Interviewer: The target is Protein HRI1 from Ogataea, possibly just one domain of it: MSISARLSIAWESSPKPDEKTSTMVLSTPSERFVDVRPLLTPRGDFPFEWAFAGSARLLAPDGSQIEFSHDFFDSEYIRRWCECRKLELAGQTVQYPLKSDIPKDIGHFETLQDGTRRETGAMHNAASGKVEQYEERWVTLDPWKTTPQHKVQAGSTVAAESRLFDVKNGGEGRFVRVGNWAQGVFWNKDNLDTPISVLRVFFDGHWNPVLQHGDCSMFPVGENPAVGATISRGPVTWEVLE

The starting design is a 75-residue minibinder: MTREEKEKRLEELLEEVEKLKKAIRKILKETGGSSPADLEKLKELNSQLMDVENEYNLKARKWFGPNSKYQRFRR

Modelled complex:
């Protein structure tokens, strides 16, 4: 399990490192992750570079090469799907995006002497419109180091996945707590205008929102459930996986 | 600028790099960077570190060429 924050990104076409987001990734012991990349200067109706969740697989034993699968939840896919649905309801013939078209990403990692991590790889750069080489810098955070007065209860990682029983088209999401941090993503398939909820919270004696987008009332913040339990928040039921 | 002045400026930039790296390591060791405030400080220090490394790379290339013994920091 881990908490990672992105410190910078550089591209072939823009080699000066920069950081326009507050990117944070929470990962469970079984390598389920929630990766949320909010813009520091919010713009538009979805002010994120990306918000996604999936699974990581080590391709090398030393952690130098990791494969990320994110077809479980991908904000780019969801937004394209919703735009297609709107056009179809307006009478247009559309081709929906397919989850099978969501690529797996491979990152190459090196731990640097300052304790930060360098990731390199290739992916589509929206600014250039091309697949480019990139370099990211990450820091791994200690999930449980806090001020002496504000400690989260030790030993808990919570990963919950949801299904909506009272929603016509359904919904799905993931909520992950690692130490003093938690993040959640949720897709409400009945809401084509604001389909995605995103939450980031931090514990300092109370769970405080750091980031809220859309309706976040369904996220099971403050629960301490057993594995296999279910949690209900209005129409949303969460199953605790870890 | 003389060769000695150019070398001194590059040394000053390397000293600042090490100072910033030490500050980052200190936060990670002492707090784990796990509060919002510490995370913001780490981001600020990394931004400063990247700027100093970039200045070093540009000046080392301009003053001594891309293949000199002064080349540092991968790009």
């Amino acid at each position: 399990m881990s908490i990672s924050a992105r410190l910078s990104i550089a591209w072939e076409s823009s080699p000066k490192p920069d950081e326009k987001t507050s990117t944070m990734v929470l990962s469970t012991p079984s390598e389920r992750f929630v990766d949320v990349r909010p813009l520091l200067t919010p713009r538009g109706d979805f002010p994120f570079e990306w918000a996604f969740a999936g699974s990581a697989r080590l391709l090398a034993p030393d952690g130098s090469q990791i494969e990320f699968s994110h077809d479980f939840f991908d904000s780019e896919y969801i937004r394209r799907w919703c735009e297609c649905r709107k056009l179809e309801l307006a009478g247009q013939t559309v081709q929906y995006p397919l989850k099978s078209d969501i690529p797996k990403d491979i990152g190459h990692f090196e731990t640097l002497q300052d304790g930060t991590r360098r990731e390199t790889g290739a992916m589509h750069n929206a600014a250039s419109g091309k697949v480019e080489q990139y370099e990211e810098r990450w820091v791994t955070l200690d999930p449980w180091k806090t001020t002496p007065q504000h400690k989260v209860q030790a030993g808990s990682t919570v990963a919950a996945e949801s299904r909506l029983f009272d929603v016509k088209n359904g919904g799905e999401g993931r909520f992950v707590r690692v130490g003093n941090w938690a993040q959640g993503v949720f897709w409400n398939k009945d809401n084509l205008d604001t389909p995605i909820s995103v939450l980031r919270v931090f514990f300092d004696g109370h769970w405080n929102p750091v980031l809220q987008h859309g309706d976040c009332s369904m996220f099971p913040v403050g629960e301490n459930p057993a594995v296999g339990a279910t949690i209900s928040r209005g129409p949303v039921t969460w199953e605790v996986l870890e | 600028m003389t060769r000695e002045e150019k070398e001194k400026r590059l040394e000053e930039l390397l000293e600042e790099v090490e100072k910033l790296k030490k500050a980052i390591r200190k936060i990670l060791k002492e707090t784990g960077g796990s509060s919002p405030a510490d995370l913001e400080k780490l981001k600020e220090l990394n931004s400063q570190l990247m700027d100093v490394e970039n200045e070093y790379n540009l000046k080392a290339r301009k003053w001594f060429g891309p293949n000199s013994k002064y080349q540092r920091f991968r790009r």

What is the site like?

Designer: The target's strands offer hydrophobic side chains such as Leu7, Val139 and Trp181, near charged ones such as Asp114 and Arg137. Every structure and binding outcome here is computed, not measured. The starting binder has no reliable pose.

Interviewer: What about L28K in helix 1, with P36L and L39E in helix 2?

Designer: None of the old residues has a dependable contact. Predicted binding is reduced, and the pose stays uncertain, so contacts cannot say why.

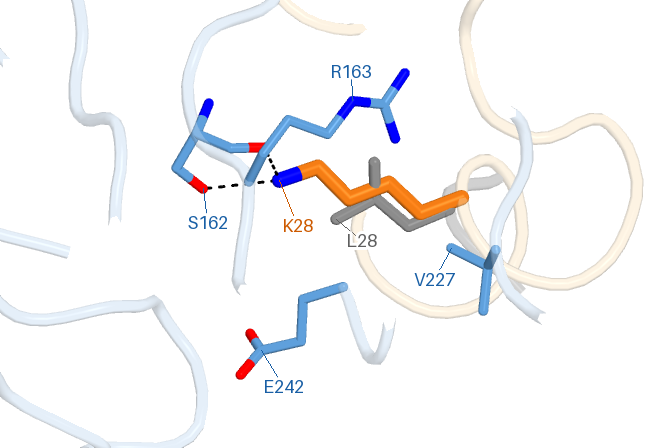
L28K near target Ser162, Arg163, Val227 and Glu242, overlaid on the new pose, with the old side chain gray, the new orange and the target blue. Throughout, dashed lines are the polar contacts of just the one model drawn; some don't hold up in repeat predictions, and the text doesn't count them.

Interviewer: And E30D in helix 1, K43S in helix 2 and R74H in the tail?

Designer: These positions also lack known partners. Computed binding goes down, with no settled placement to interpret.

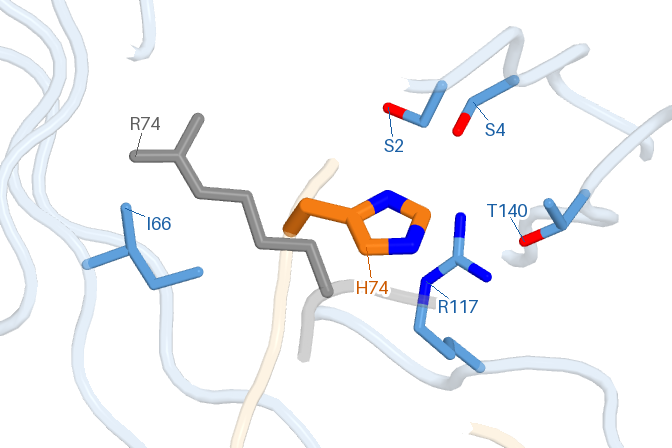
R74H near target Ser2, Ser4, Arg117 and Thr140, overlaid on the new pose.

Interviewer: Take S34F in the loop between the helices, with P36L and M50P in helix 2.

Designer: With no established contacts to lose, the mutant is predicted to impair binding. It remains unplaced; proline may disrupt the middle of helix 2.

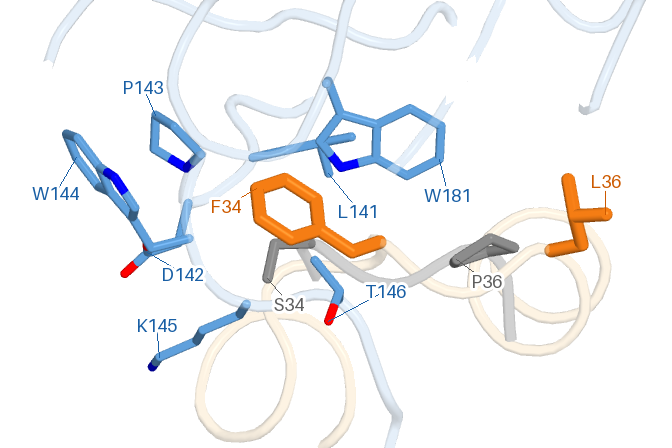
S34F and P36L near target Leu141, Trp144, Lys145 and Trp181.

Interviewer: How about K21F in helix 1, plus G32S and S34P in the loop?

Designer: Their original partners are unknown. Predicted binding is reduced, and no trustworthy pose explains it.

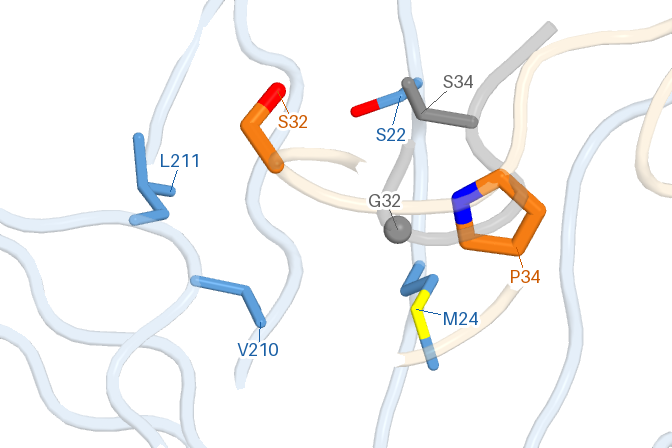
S34P and G32S near target Ser22, Met24, Val210 and Leu211, overlaid on the new pose.

Interviewer: What of L28Q, G32D and, at the tail's tip, R75Y?

Designer: I cannot assign contacts to the old residues. Computed binding goes down, and the placement is still unresolved.

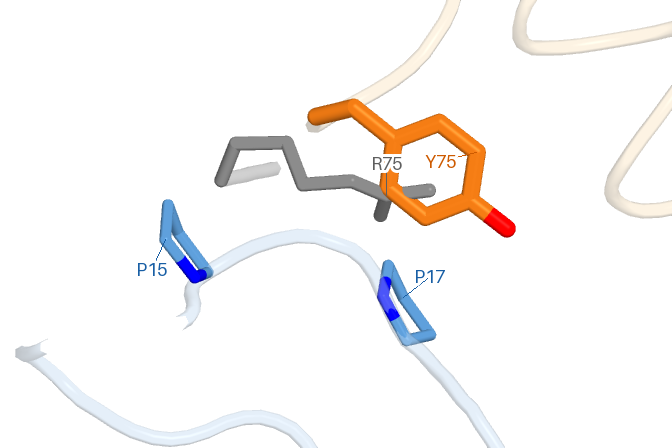
R75Y near target Pro15 and Pro17.

Interviewer: And I24G alone, in helix 1?

Designer: Ile24 has no defined partner. The swap is predicted to impair binding. No firm pose emerges, though glycine could weaken the helix.

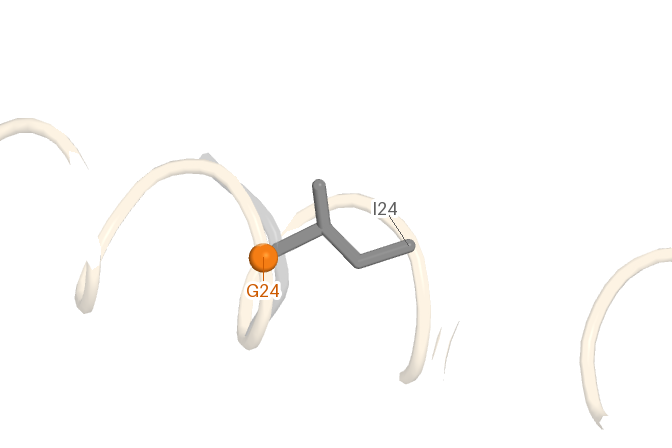
I24G overlaid on the new pose, with no target residue near enough to draw.

Interviewer: What does M50I do in helix 2?

Designer: Met50 has no assignable contact. Predicted binding is improved, and this becomes the working design. The binder now has a credible pose, with Ile50 against target Pro17. A stiffer, branched hydrophobic side chain may fit that ring better than flexible methionine.

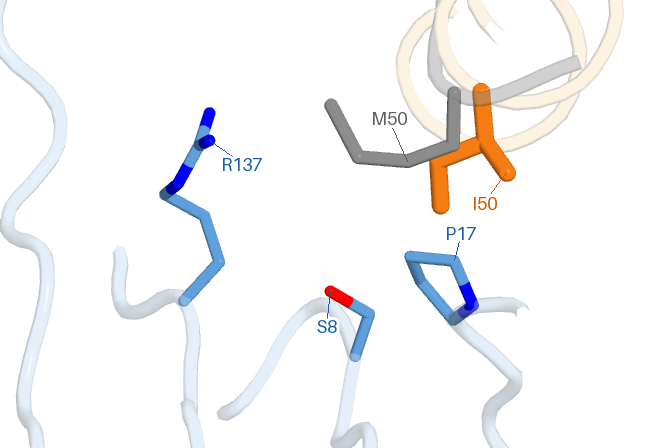
M50I near target Ser8, Pro17 and Arg137.

Interviewer: And N46H, one turn earlier?

Designer: Asn46 rests on target Leu7 and hydrogen-bonds to its backbone. Computed binding goes down sharply, so Asn46 stays. The pose becomes unreliable; perhaps the larger ring cannot replace that bond in this setting.

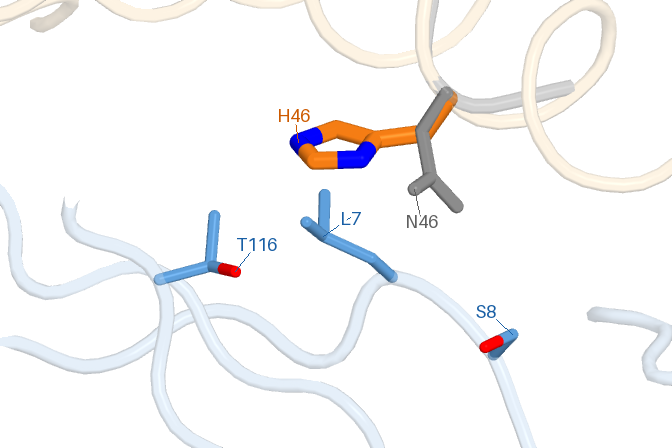
N46H near target Leu7, Ser8 and Thr116, overlaid on the earlier pose.

Interviewer: What about L28R, L39R and K43Q?

Designer: Binder Leu28 lies against target Val139, Leu39 meets target Ala5 and Leu141, and Lys43 hydrogen-bonds to target Ser22. Predicted binding is reduced. The pose is again uncertain. Charges probably suit those hydrophobic partners poorly, but no swap is tested separately.

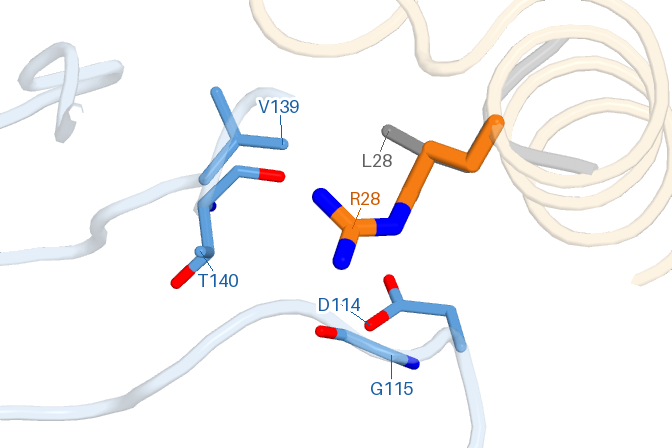
L28R near target Asp114, Gly115, Val139 and Thr140, overlaid on the earlier pose.

Interviewer: Suppose N46H comes with T31S at the end of helix 1 and S35T in the loop.

Designer: Binder Thr31 grazes target Lys145 and Thr146, Ser35 brushes target Trp181 and Phe202, and Asn46 bonds to the target's Leu7 backbone. Predicted binding is greatly improved, and all three enter the working design.

His46 sits against target Leu7 and Arg137 and hydrogen-bonds to Ser8. Thr35 rests on target Phe202, plausibly through its added methyl group, while Ser31 only skims Lys145. Since histidine alone has the opposite effect, it appears to need one or both companions.

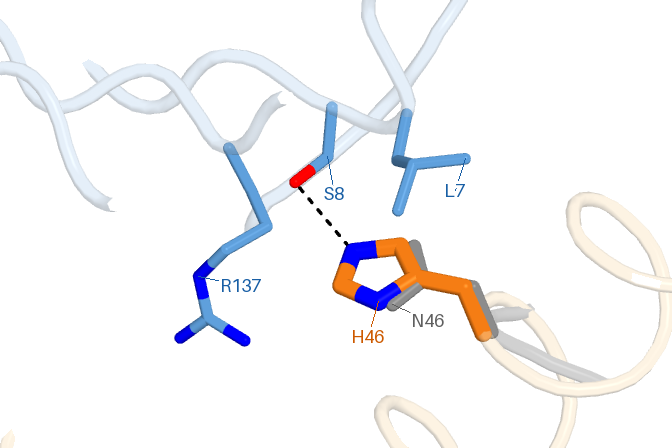
N46H near target Leu7, Ser8 and Arg137.

Interviewer: And R25K in helix 1, S34A in the loop and N54E in helix 2?

Designer: Binder Arg25 lies along target Gln113 and Asp114, hydrogen-bonding to the Gln113 backbone. Ser34 has a backbone hydrogen bond with target Trp181, and Asn54 just reaches target Lys16. Computed binding goes up, making this the working design.

Both hydrogen bonds disappear. Lys25 keeps the Asp114 contact, Ala34 grazes Trp181 and Phe202, and Glu54 settles against Lys16. That pairing of opposite charges may help, but the credit belongs to the set.

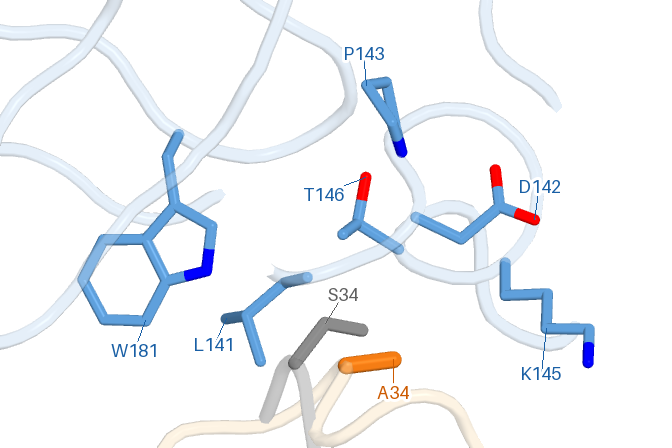
S34A near target Leu141, Lys145, Thr146 and Trp181.

Interviewer: What does K43I do?

Designer: Lys43 now only brushes target Leu7 and Ser22. The swap is predicted to impair binding severely. Ile43 meets target Glu19, a poor match for a hydrophobic group. On the other helix, binder Lys21 and Ile24 lose target Asp114, and Leu28 loses Gly115. A lightly touching residue can apparently influence how the whole binder sits.

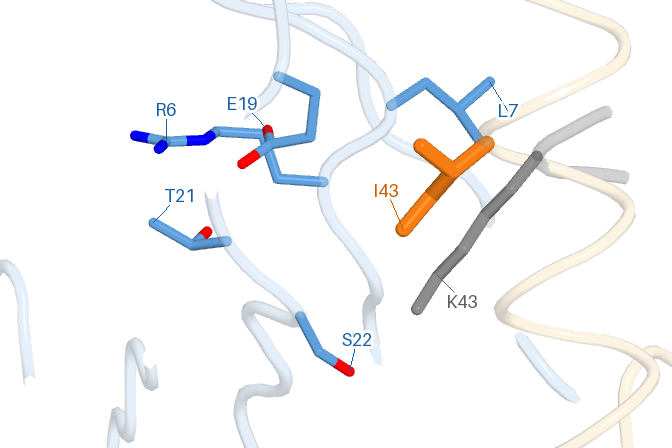
K43I near target Leu7, Glu19 and Ser22.

Interviewer: How about L28P and K29L in helix 1, with R75M?

Designer: Binder Leu28 covers target Gly115 and Val139, and the Lys29 backbone bonds to target Lys145. Arg75 lies on target Pro17 and forms a salt bridge with Glu135. Computed binding goes down steeply.

Leu29 keeps the backbone bond, but Pro28 makes only glancing contacts and Met75 has no steady partner. Binder Leu39 also leaves target Ala5. A distorted helix and the lost salt bridge may outweigh two gains: binder Ala34 on target Leu141, and a salt bridge from Glu54 to target Lys16.

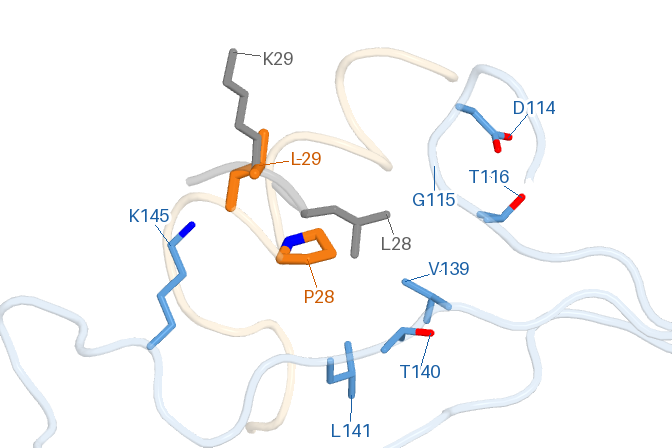
L28P and K29L near target Gly115, Val139, Thr140 and Lys145.

Interviewer: And K25R, A34P and P36A?

Designer: Binder Lys25 contacts target Asp114. Ala34 skims target Trp181 and Phe202, while Pro36 sits firmly on both. Predicted binding is reduced.

Arg25 adds hydrogen bonds to the target's Gln113 and Asp114 backbone, and Pro34 meets target Thr140 and Leu141. Target Lys145 trades its bond with binder Lys29 for contacts with Ser31 and Thr35. Ala36 merely grazes target Thr146, so losing proline's fit against the aromatic rings is a plausible cost.

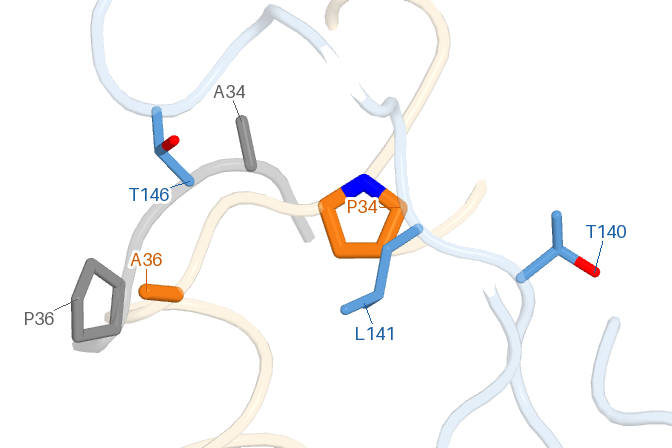
A34P and P36A near target Thr140, Leu141 and Thr146, overlaid on the new pose.

Interviewer: What about L42F, L49F and E54D, all in helix 2?

Designer: Binder Leu42 rests on target Val139, Leu49 brushes target Asp114, and Glu54 lies against target Lys16. Predicted binding is essentially unchanged, so the working design stands. Phe42 keeps Val139, Phe49 grazes target Arg137, and Asp54 forms a salt bridge with Lys16. Binder Leu39 shifts from target Ala5 to Trp181. The swaps may be tolerated because each keeps its hydrophobic or acidic character.

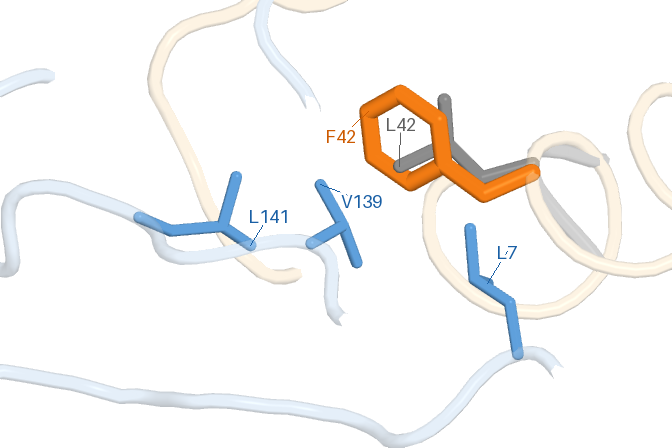
L42F near target Leu7, Val139 and Leu141.

Interviewer: Which design comes out best?

Designer: The one carrying R25K, T31S, S34A, S35T, N46H, M50I and N54E: MTREEKEKRLEELLEEVEKLKKAIKKILKESGGATPADLEKLKELHSQLIDVEEEYNLKARKWFGPNSKYQRFRR

Its predicted binding is greatly improved over the start, with a confidently modelled interface.

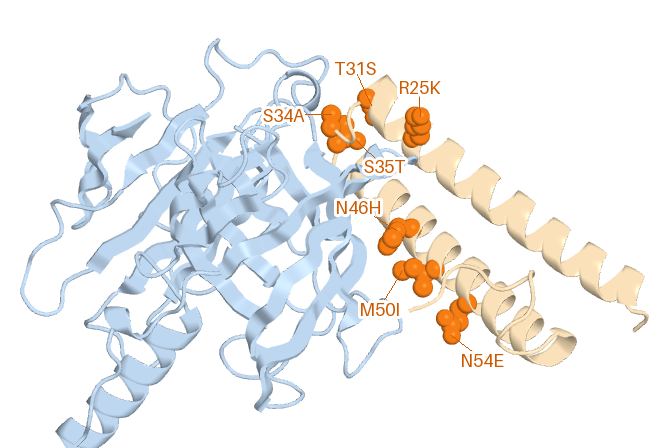
The final complex, with the target pale blue, the binder pale orange and side chains changed from the start as orange spheres.

Interviewer: So what does this target want?

Designer: The predictions favor hydrophobic binder residues on the target's nonpolar patches: Leu28 and Leu42 on Val139, Leu39 on Ala5, Pro36 on Trp181 and Phe202, and Ile50 on Pro17. Binder Lys21, Ile24 and Lys25 surround target Asp114, while the backbone at 29 bonds to target Lys145.

They also favor an acid at binder position 54 for target Lys16, and Arg75 for target Glu135. His46 suits target Leu7, Ser8 and Arg137, but is favored only in designs also carrying Ser31 and Thr35.

They disfavor isoleucine at 43 and glycine at 24. Less certainly, since these swaps come in groups, they argue against charges at 28 or 39, prolines within the helices, and replacing Pro36 or Arg75.